# A nanobody against a fatty-acid--CoA ligase

A glutamate on one of the target's helices marks this site, with a proline two residues along and a histidine on a neighboring loop. The target is an actinomycete fatty-acid--CoA ligase, or possibly one domain of it, and the binder is a nanobody. All structures and effects on binding here are computed estimates, not measurements.

Target sequence: MTQHSRILASDFSLPSDEGIVDVLSANNDSLAKLGAHHMVVYSGLHDPRRVFATLGLHDRGSIDKLLRNPAVMDWFDAAGVEEIPPLFAGEVVEKIDLVDEPTNHTGIIVAAIAPIDNVDVLLAKVRGSLRRFIAAGVRRVWIYRAFDDRNEVMILQELDTEEHAIAWVEQPDAAAEWMSGAGVGVYPPLFVGKLQRILELQLQA

Starting nanobody: EVQLVESGGGVVQPGGSLRLSCVASRIIKRLYGVAWYRQTPGNQRDWLATITSTGTTTYADSVKGRFTVSRDNAKNTVYLQMNSLRPEDTALYYCRDTIDGYWGQGTLVTVSS

Structure prediction before any mutation:
């Protein structure tokens, strides 16, 4: 699974797990016109109605346009999302491949959006923890920093198996200790799920 | 919609036993780890026990040796066996999944003469 340098991301629930990809793809034209070129859709391993979705964007200006335009909110309304979900908009600040075969993607992820004290401290802690990540079955790590809040990050991890992803999430005391040492003051909610679809959004030339 | 349902609460005498069940609804693809909590009026929910997807269990000191958590994966069910019940165990008992953090609605346990 390939994640883009600039993304708009959200963790939300749908009213049904039927036809998730069809429901989420129905109104993509407006997003594409505003600069989104890919949508990546994951659904939860535990509750398949839970969705983590990302929009890959051409540039930072596209994010400002998307956030000011009702298109994103209309897209959520069309999907039947009752509550306005939080949105993360950011740029990659760290990308680490922990495996030798970069084209093979499992599509199994653990994602977190969290406030942090200092991005540089977090990055150093991540770099110092690679043996721990490999031992847990982590294949790749992406870290994004929010455009409008330098103290907010998204951490996205690809896992080798569903079992390892679940085990990673089920060890909250160890994860909380690591996050505290990395400057994450509050243990964030985690998304654990599997790739459903990568949608290329249509652009007119 | 309700994702988790507790059952098995009731009235029991001191020294008695009850078994609670936490059942995942059909919308839940798979029930992984579950933690049990209890709550008395005016207080926060107190953690009691956790069982992970692989069967590892941990217990709060207040219930260790008296309560046992177990699972039946074929039924998407986790159990809490409560033995040697005391009046101070009277509470509303909740289960919570460890993955998405859903709560059940609770089942009442009353321990009295």
């Amino acid at each position: 699974m390939t994640q883009h340098s600039r993304i708009l991301a959200s963790d939300f629930s749908l009213p049904s797990d039927e036809g998730i990809v069809d429901v989420l793809s129905a109104n993509n034209d407006s997003l594409a016109k505003l600069g989104a070129h890919h949508m990546v859709v994951y659904s939860g391993l535990h509750d398949p109605r839970r969705v983590f979705a990302t929009l890959g964007l051409h540039d930072r200006g596209s994010i400002d346009k998307l956030l000011r335009n009702p298109a994103v909110m209309d897209w959520f309304d069309a999907a039947g999302v009752e509550e306005i979900p939080p949105l993360f908009a950011g740029e990659v600040v760290e990308k680490i491949d922990l495996v030798d075969e970069p084209t093979n993607h499992t599509g199994i992820i653990v994602a977190a959006i969290a406030p942090i004290d200092n991005v540089d401290v977090l990055l150093a802690k991540v770099r110092g923890s690679l043996r721990r990540f490999i031992a847990a079955g982590v294949r790749r790590v992406w870290i994004y920093r929010a455009f409008d809040d330098r103290n907010e990050v998204m951490i996205l991890q690809e896992l080798d198996t569903e079992e390892h992803a679940i085990a990673w999430v089920e060890q909250p005391d160890a994860a909380a200790e690591w996050m505290s040492g990395a400057g994450v003051g509050v243990y964030p909610p985690l998304f654990v799920g599997k790739l459903q679809r990568i949608l290329e959004l249509q652009l007119q030339a | 919609e309700v994702q988790l349902v507790e059952s098995g609460g009731g009235v029991v005498q001191p020294g008695g036993s009850l078994r609670l069940s936490c059942v995942a609804s059909r919308i839940i693809k798979r029930l992984y780890g579950v933690a049990w909590y209890r709550q008395t009026p005016g207080n926060q929910r107190d953690w009691l026990a956790t069982i992970t997807s692989t069967g590892t269990t941990t217990y709060a000191d207040s219930v260790k040796g008296r309560f046992t958590v177990s699972r039946d994966n074929a039924k998407n069910t986790v159990y809490l066996q409560m033995n040697s019940l005391r009046p101070e165990d009277t509470a509303l008992y909740y289960c919570r999944d460890t993955i998405d953090g859903y709560w059940g609605q609770g089942t009442l346990v009353t321990v009295s003469s």

Numbering is sequential along each chain, with no antibody scheme. Mutations are always in the binder, and the parent sequence is the best design up to that point.

## CDR1 and CDR3 at the target's H46 and I166

Computed against the starting sequence, Y32->T/I99->R was strongly negative for binding. The binder's Y32 had rested against the target's L45, H46 and I166, and its I99 against H46, I166 and E170. The variant had no reliable placement. Shrinking a ring and putting a charge beside I166 could each have spoiled this partly hydrophobic patch.

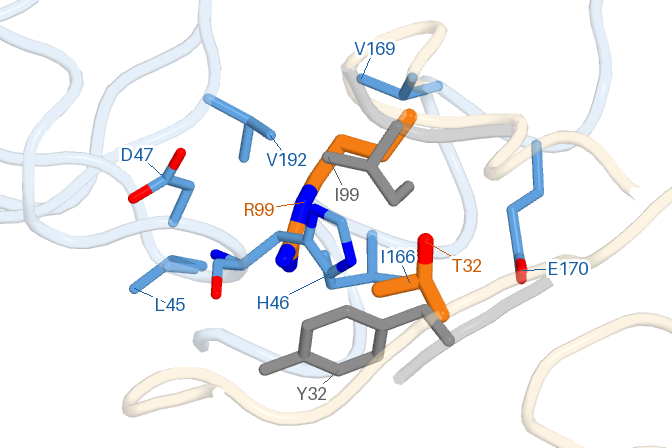
Y32->T/I99->R laid onto the parent's pose near the target's H46, I166 and E170, with old side chains gray, new ones orange and target residues blue. Throughout, dashed lines are the polar contacts of just the one model drawn; only those that persist from model to model count as bonds in the text.

As a result of K29->P/T50->V/T98->I/I99->V, predicted affinity increased, and this became the parent sequence. The pose shifted. CDR1 gave up contacts along the target's H46 to R49, including a backbone hydrogen bond from K29. The new V50 met the target's P172, I98 settled against E170, and V99 kept only I166. Framework residues Y37 and W47 reached the target's P189 and Y187. The new nonpolar contacts may have outweighed the losses, though no one mutation can be credited.

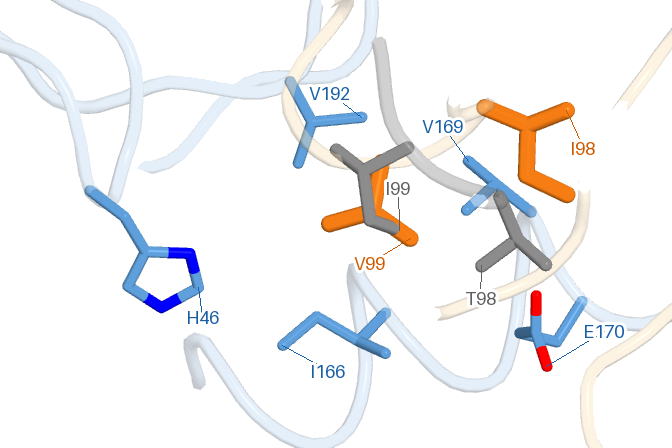
T98->I and I99->V near the target's H46, I166, V169 and E170.

## CDR2 and CDR1 along the target's helix

With T52->S/T58->S, predicted affinity rose, and both serines were carried forward. S52 kept the threonine's contacts with the target's E170 and P172, while S58 lost a hydrogen bond to D173. The binder's Y32 gained contact with E170 as I98 lost it. These contacts do not readily explain the gain.

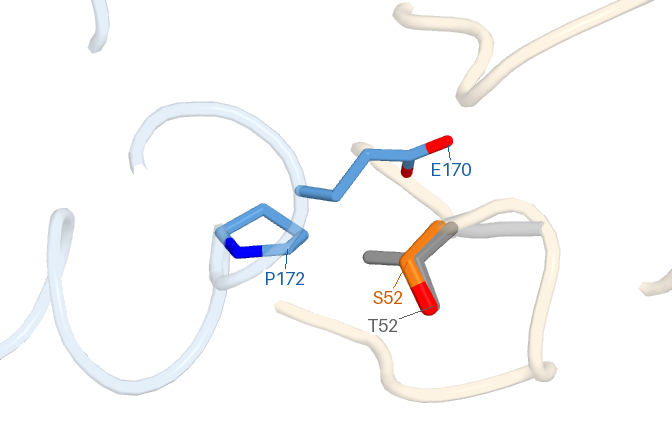
T52->S beside the target's E170 and P172.

Computed against that parent, Y32->E/T57->G was heavily negative for binding and gave no dependable pose. In CDR2, T57 had only grazed the target's D173, whereas Y32 had lain against H46, I166 and E170. Losing the ring and placing an acid near E170 seems the likelier cause.

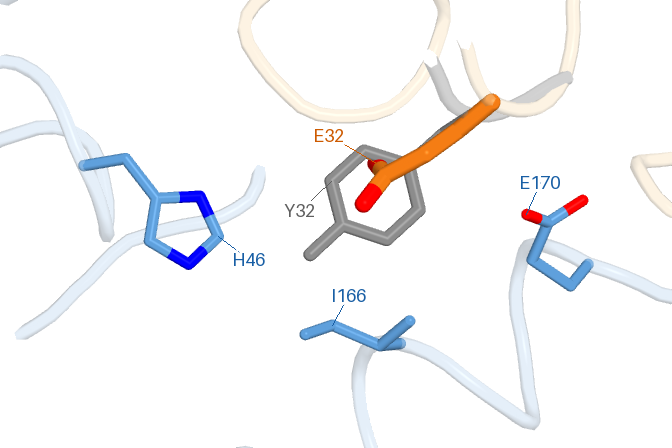
Y32->E laid onto the parent's pose beside the target's H46, I166 and E170.

As a result of S52->R/S58->L, predicted affinity decreased sharply. R52 retained contact with the target's E170 and P172 and added a hydrogen bond to E170's backbone, while L58, like the serine, made only glancing contact. The contacts leave the drop unexplained, and a new hydrogen bond evidently did not guarantee a better prediction.

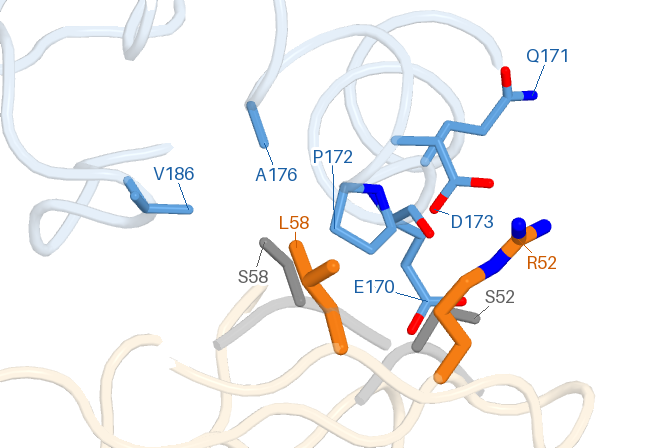
S52->R/S58->L near the target's E170, P172, D173 and V186.

## CDR3 between the target's H46, R50 and P189

With Y32->R/R96->F/V99->I/D100->R, predicted affinity fell steeply, and no credible complex emerged. The binder's D100 had hydrogen-bonded to the target's H46 and, through its backbone, to R50. Arginine there would bring like charges together. The variant also removed the Y32 ring and R96's hydrogen bond to the target's L190 backbone, so the blame cannot be divided.

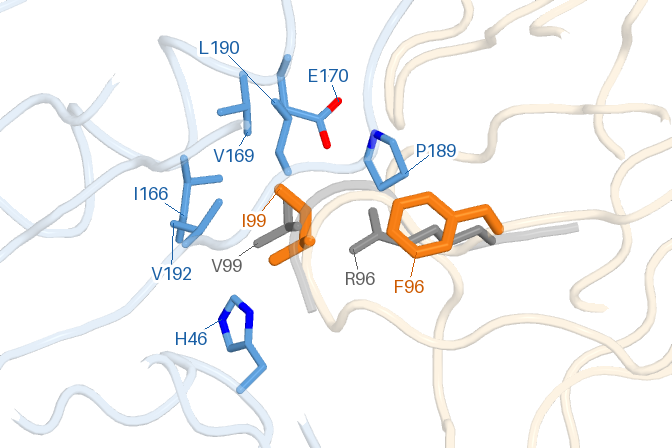
R96->F and V99->I near the target's I166, V169, P189 and L190.

Computed against the parent, Y32->R/S52->P/R96->N/D100->E was also strongly negative for binding, with an uncertain pose. Glutamate preserved the charge at position 100, but its extra length may not suit the bond to the target's H46. Losing Y32 or constraining CDR2 with proline could equally have been responsible.

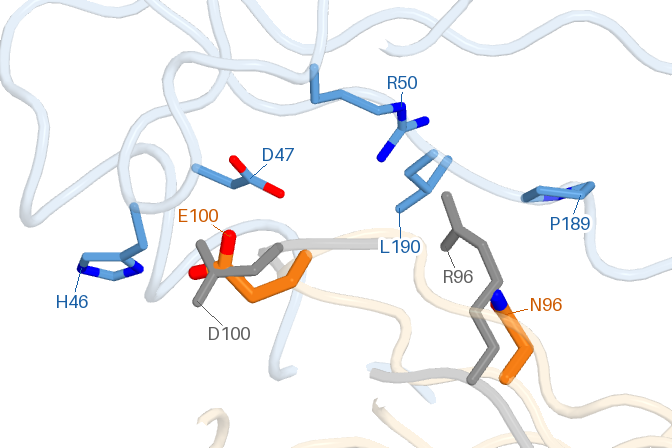
R96->N and D100->E near the target's H46, R50, P189 and L190.

As a result of V99->I/D100->N, predicted affinity decreased greatly. I99 kept the target's I166 and added V169. N100 kept the backbone hydrogen bond to R50 but lost both the bond and the close contact with H46. That loss suggests a need for the carboxylate itself, although the larger residue at 99 may have contributed.

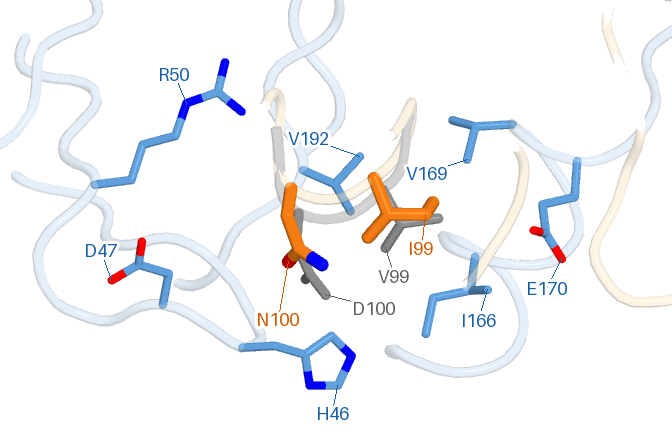
V99->I/D100->N near the target's H46, R50, I166 and V169.

## Small side chains around the target's E170

With S52->T/V99->L, predicted affinity fell a long way, and the binder could not be placed with confidence. S52 had sat against the target's E170 and P172, and V99 against I166. Threonine had been accommodated at 52 earlier, which casts some suspicion on leucine's length and different branching.

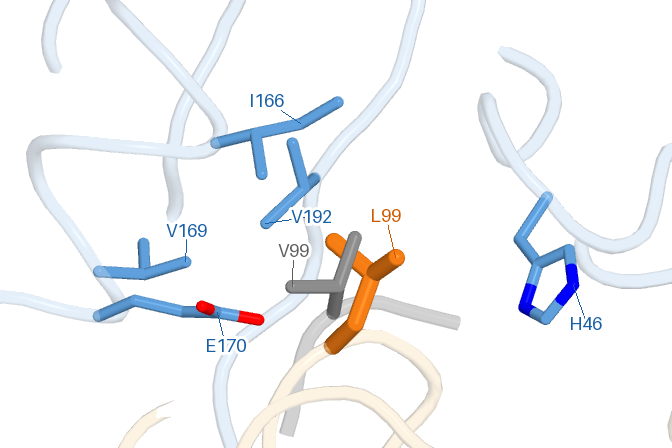
V99->L near the target's H46, I166 and V169.

Computed against the parent, G33->N/D100->P was deeply negative for binding and yielded no trustworthy pose. The binder's G33 had made a backbone hydrogen bond to the target's E170, an approach that a side chain might crowd. Proline at 100 removed both the carboxylate that suited H46 and a backbone NH.

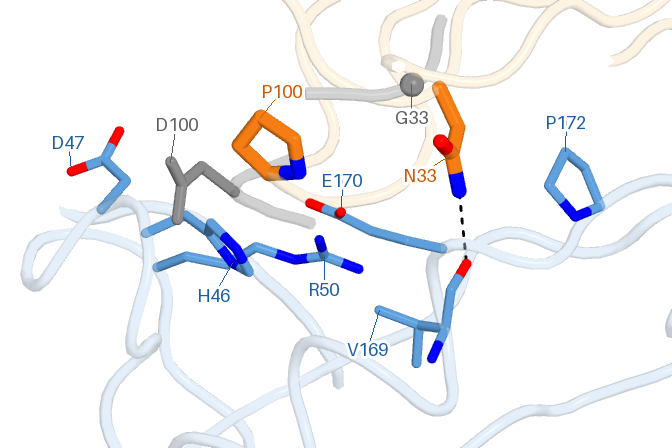
G33->N/D100->P near the target's H46, R50 and E170.

As a result of G33->P/S52->G/T57->R/Y102->R, predicted affinity decreased markedly. P33 touched the target's E170 and P172 but, lacking an NH, could not donate glycine's hydrogen bond. The binder's S53 lost its backbone bond to E170 too. G52 only skimmed P172, R57 still just brushed D173, and R102 lost the tyrosine's contact with D47. New nonpolar contacts elsewhere apparently did not compensate.

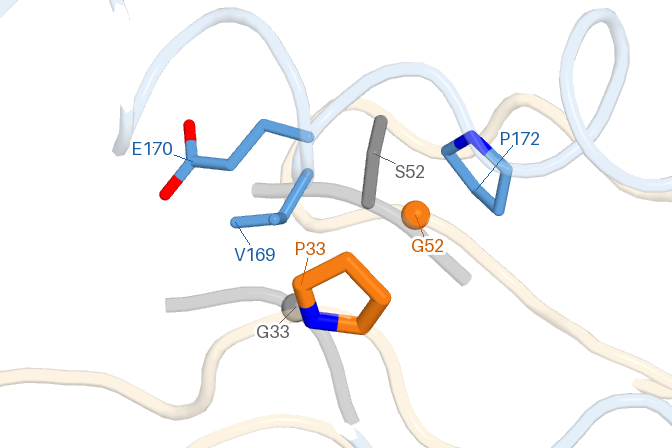
G33->P and S52->G near the target's V169, E170 and P172.

## Around the target's P189 and D173

With T57->I/R96->Q, predicted affinity rose, making this the parent sequence. R96 had touched the target's P189 and bonded to the L190 backbone, but it also sat near the positive R50. Neutral Q96 gave up the bond and only brushed P189, while I57 remained marginal at D173. Elsewhere, the binder's T56 gained a hydrogen bond to D173, V50 reached Y187, and I98 reached V169. Relief of charge repulsion is plausible, though neither mutation was tested alone.

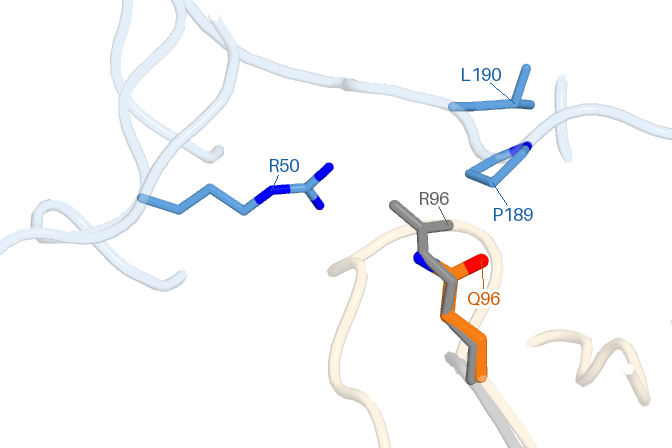
R96->Q near the target's R50, P189 and L190.

Computed against this parent, I57->V/S58->G was negative for binding. V57 still grazed the target's D173, but G58 lost the serine's light contacts with P172, D173 and A176, and the binder's I98 parted from V169. A more flexible CDR2 may have loosened the fit.

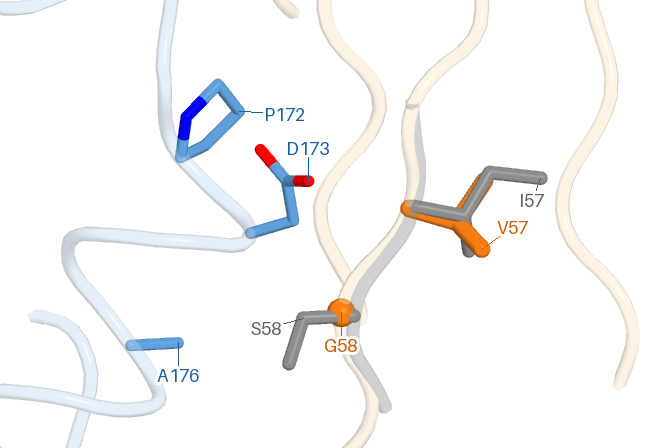
I57->V/S58->G near the target's P172, D173 and A176.

## All three loops against the helix

As a result of Y32->R/S58->L, predicted affinity decreased severely, and no convincing pose remained. Arginine might seem a good partner for the target's E170, but it replaced a ring that also covered H46 and I166. Leucine at 58 had appeared in an earlier large drop, so either mutation could have mattered.

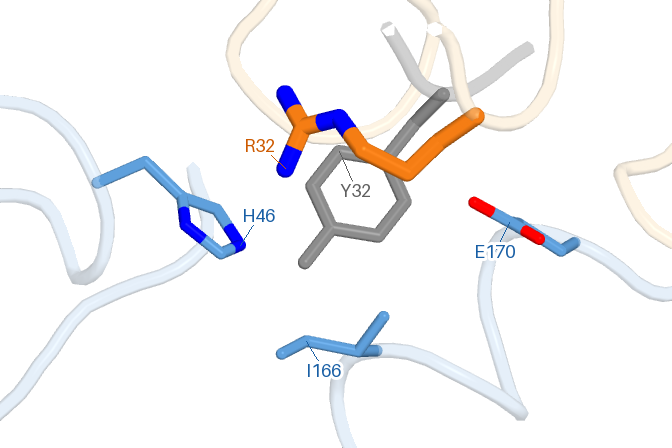
Y32->R beside the target's H46, I166 and E170.

With I51->L/S53->I/S58->K/I98->P, predicted affinity fell far below the parent's, and the placement was unreliable. Positions 51 and 58 had been peripheral. The binder's S53, however, had bonded to the target's E170 through both backbone and hydroxyl, and I98 had covered V169 and P172. Losing that hydroxyl and that hydrophobic reach probably both hurt.

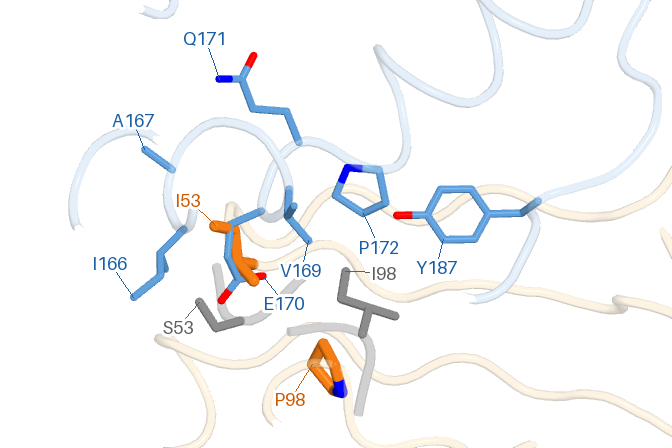
S53->I and I98->P laid onto the parent's pose near the target's V169, E170 and P172.

Computed against the parent, G33->K/V50->W/Q96->V/D100->Y was strongly negative for binding, with no settled pose. Large side chains replaced G33 at the target's E170, V50 at P172 and Y187, and D100 at H46. Crowding and the missing carboxylate seem likelier causes than the change at Q96, which had hardly engaged the target.

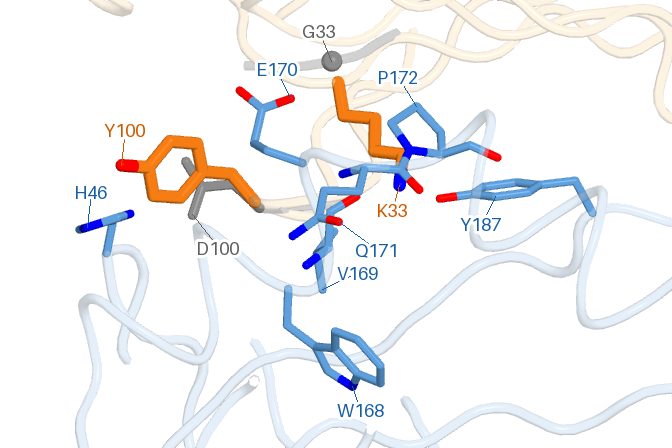
G33->K and D100->Y laid onto the parent's pose near the target's H46, E170 and P172.

## The whole interface

The best design was the T57->I/R96->Q variant, which carried K29->P/T50->V/T52->S/T57->I/T58->S/R96->Q/T98->I/I99->V relative to the start. It was predicted to bind far better than the starting nanobody, with a confidently modelled interface.

Final sequence: EVQLVESGGGVVQPGGSLRLSCVASRIIPRLYGVAWYRQTPGNQRDWLAVISSTGTISYADSVKGRFTVSRDNAKNTVYLQMNSLRPEDTALYYCQDIVDGYWGQGTLVTVSS

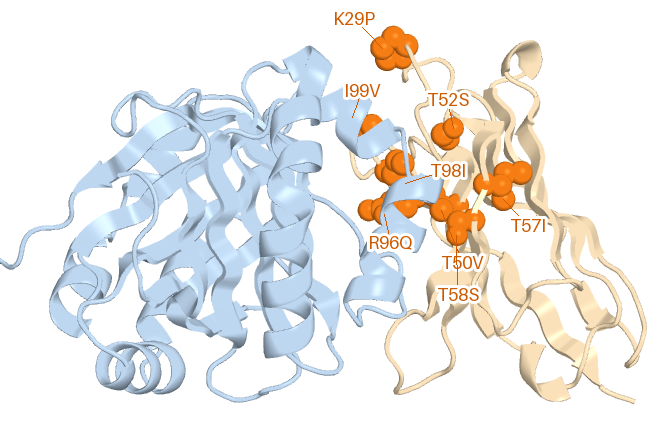
The final complex, with the target pale blue, the binder pale orange and side chains that differ from the start as orange spheres.

The predictions favor a binder that meets the target's E170 with glycine at 33 and serine at 53, and its H46 with aspartate at 100. They favor tyrosine at 32 across H46, I166 and E170, and modest branched hydrophobes, V50, I98 and V99, over the target's I166, V169, P172 and Y187. Serine suited 52 and 58, and T56 supplied a hydrogen bond to the target's D173. The framework took part too, with Y37, W47 and W103 along the target's V186 to P189 loop and E1 in a salt bridge with R49.

The predictions disfavor replacing the binder's Y32, G33 or D100, adding bulk at 52 or 58, and possibly keeping a positive charge at 96 near the target's R50. Every variant combined mutations, so these preferences are inferred from patterns rather than established one position at a time.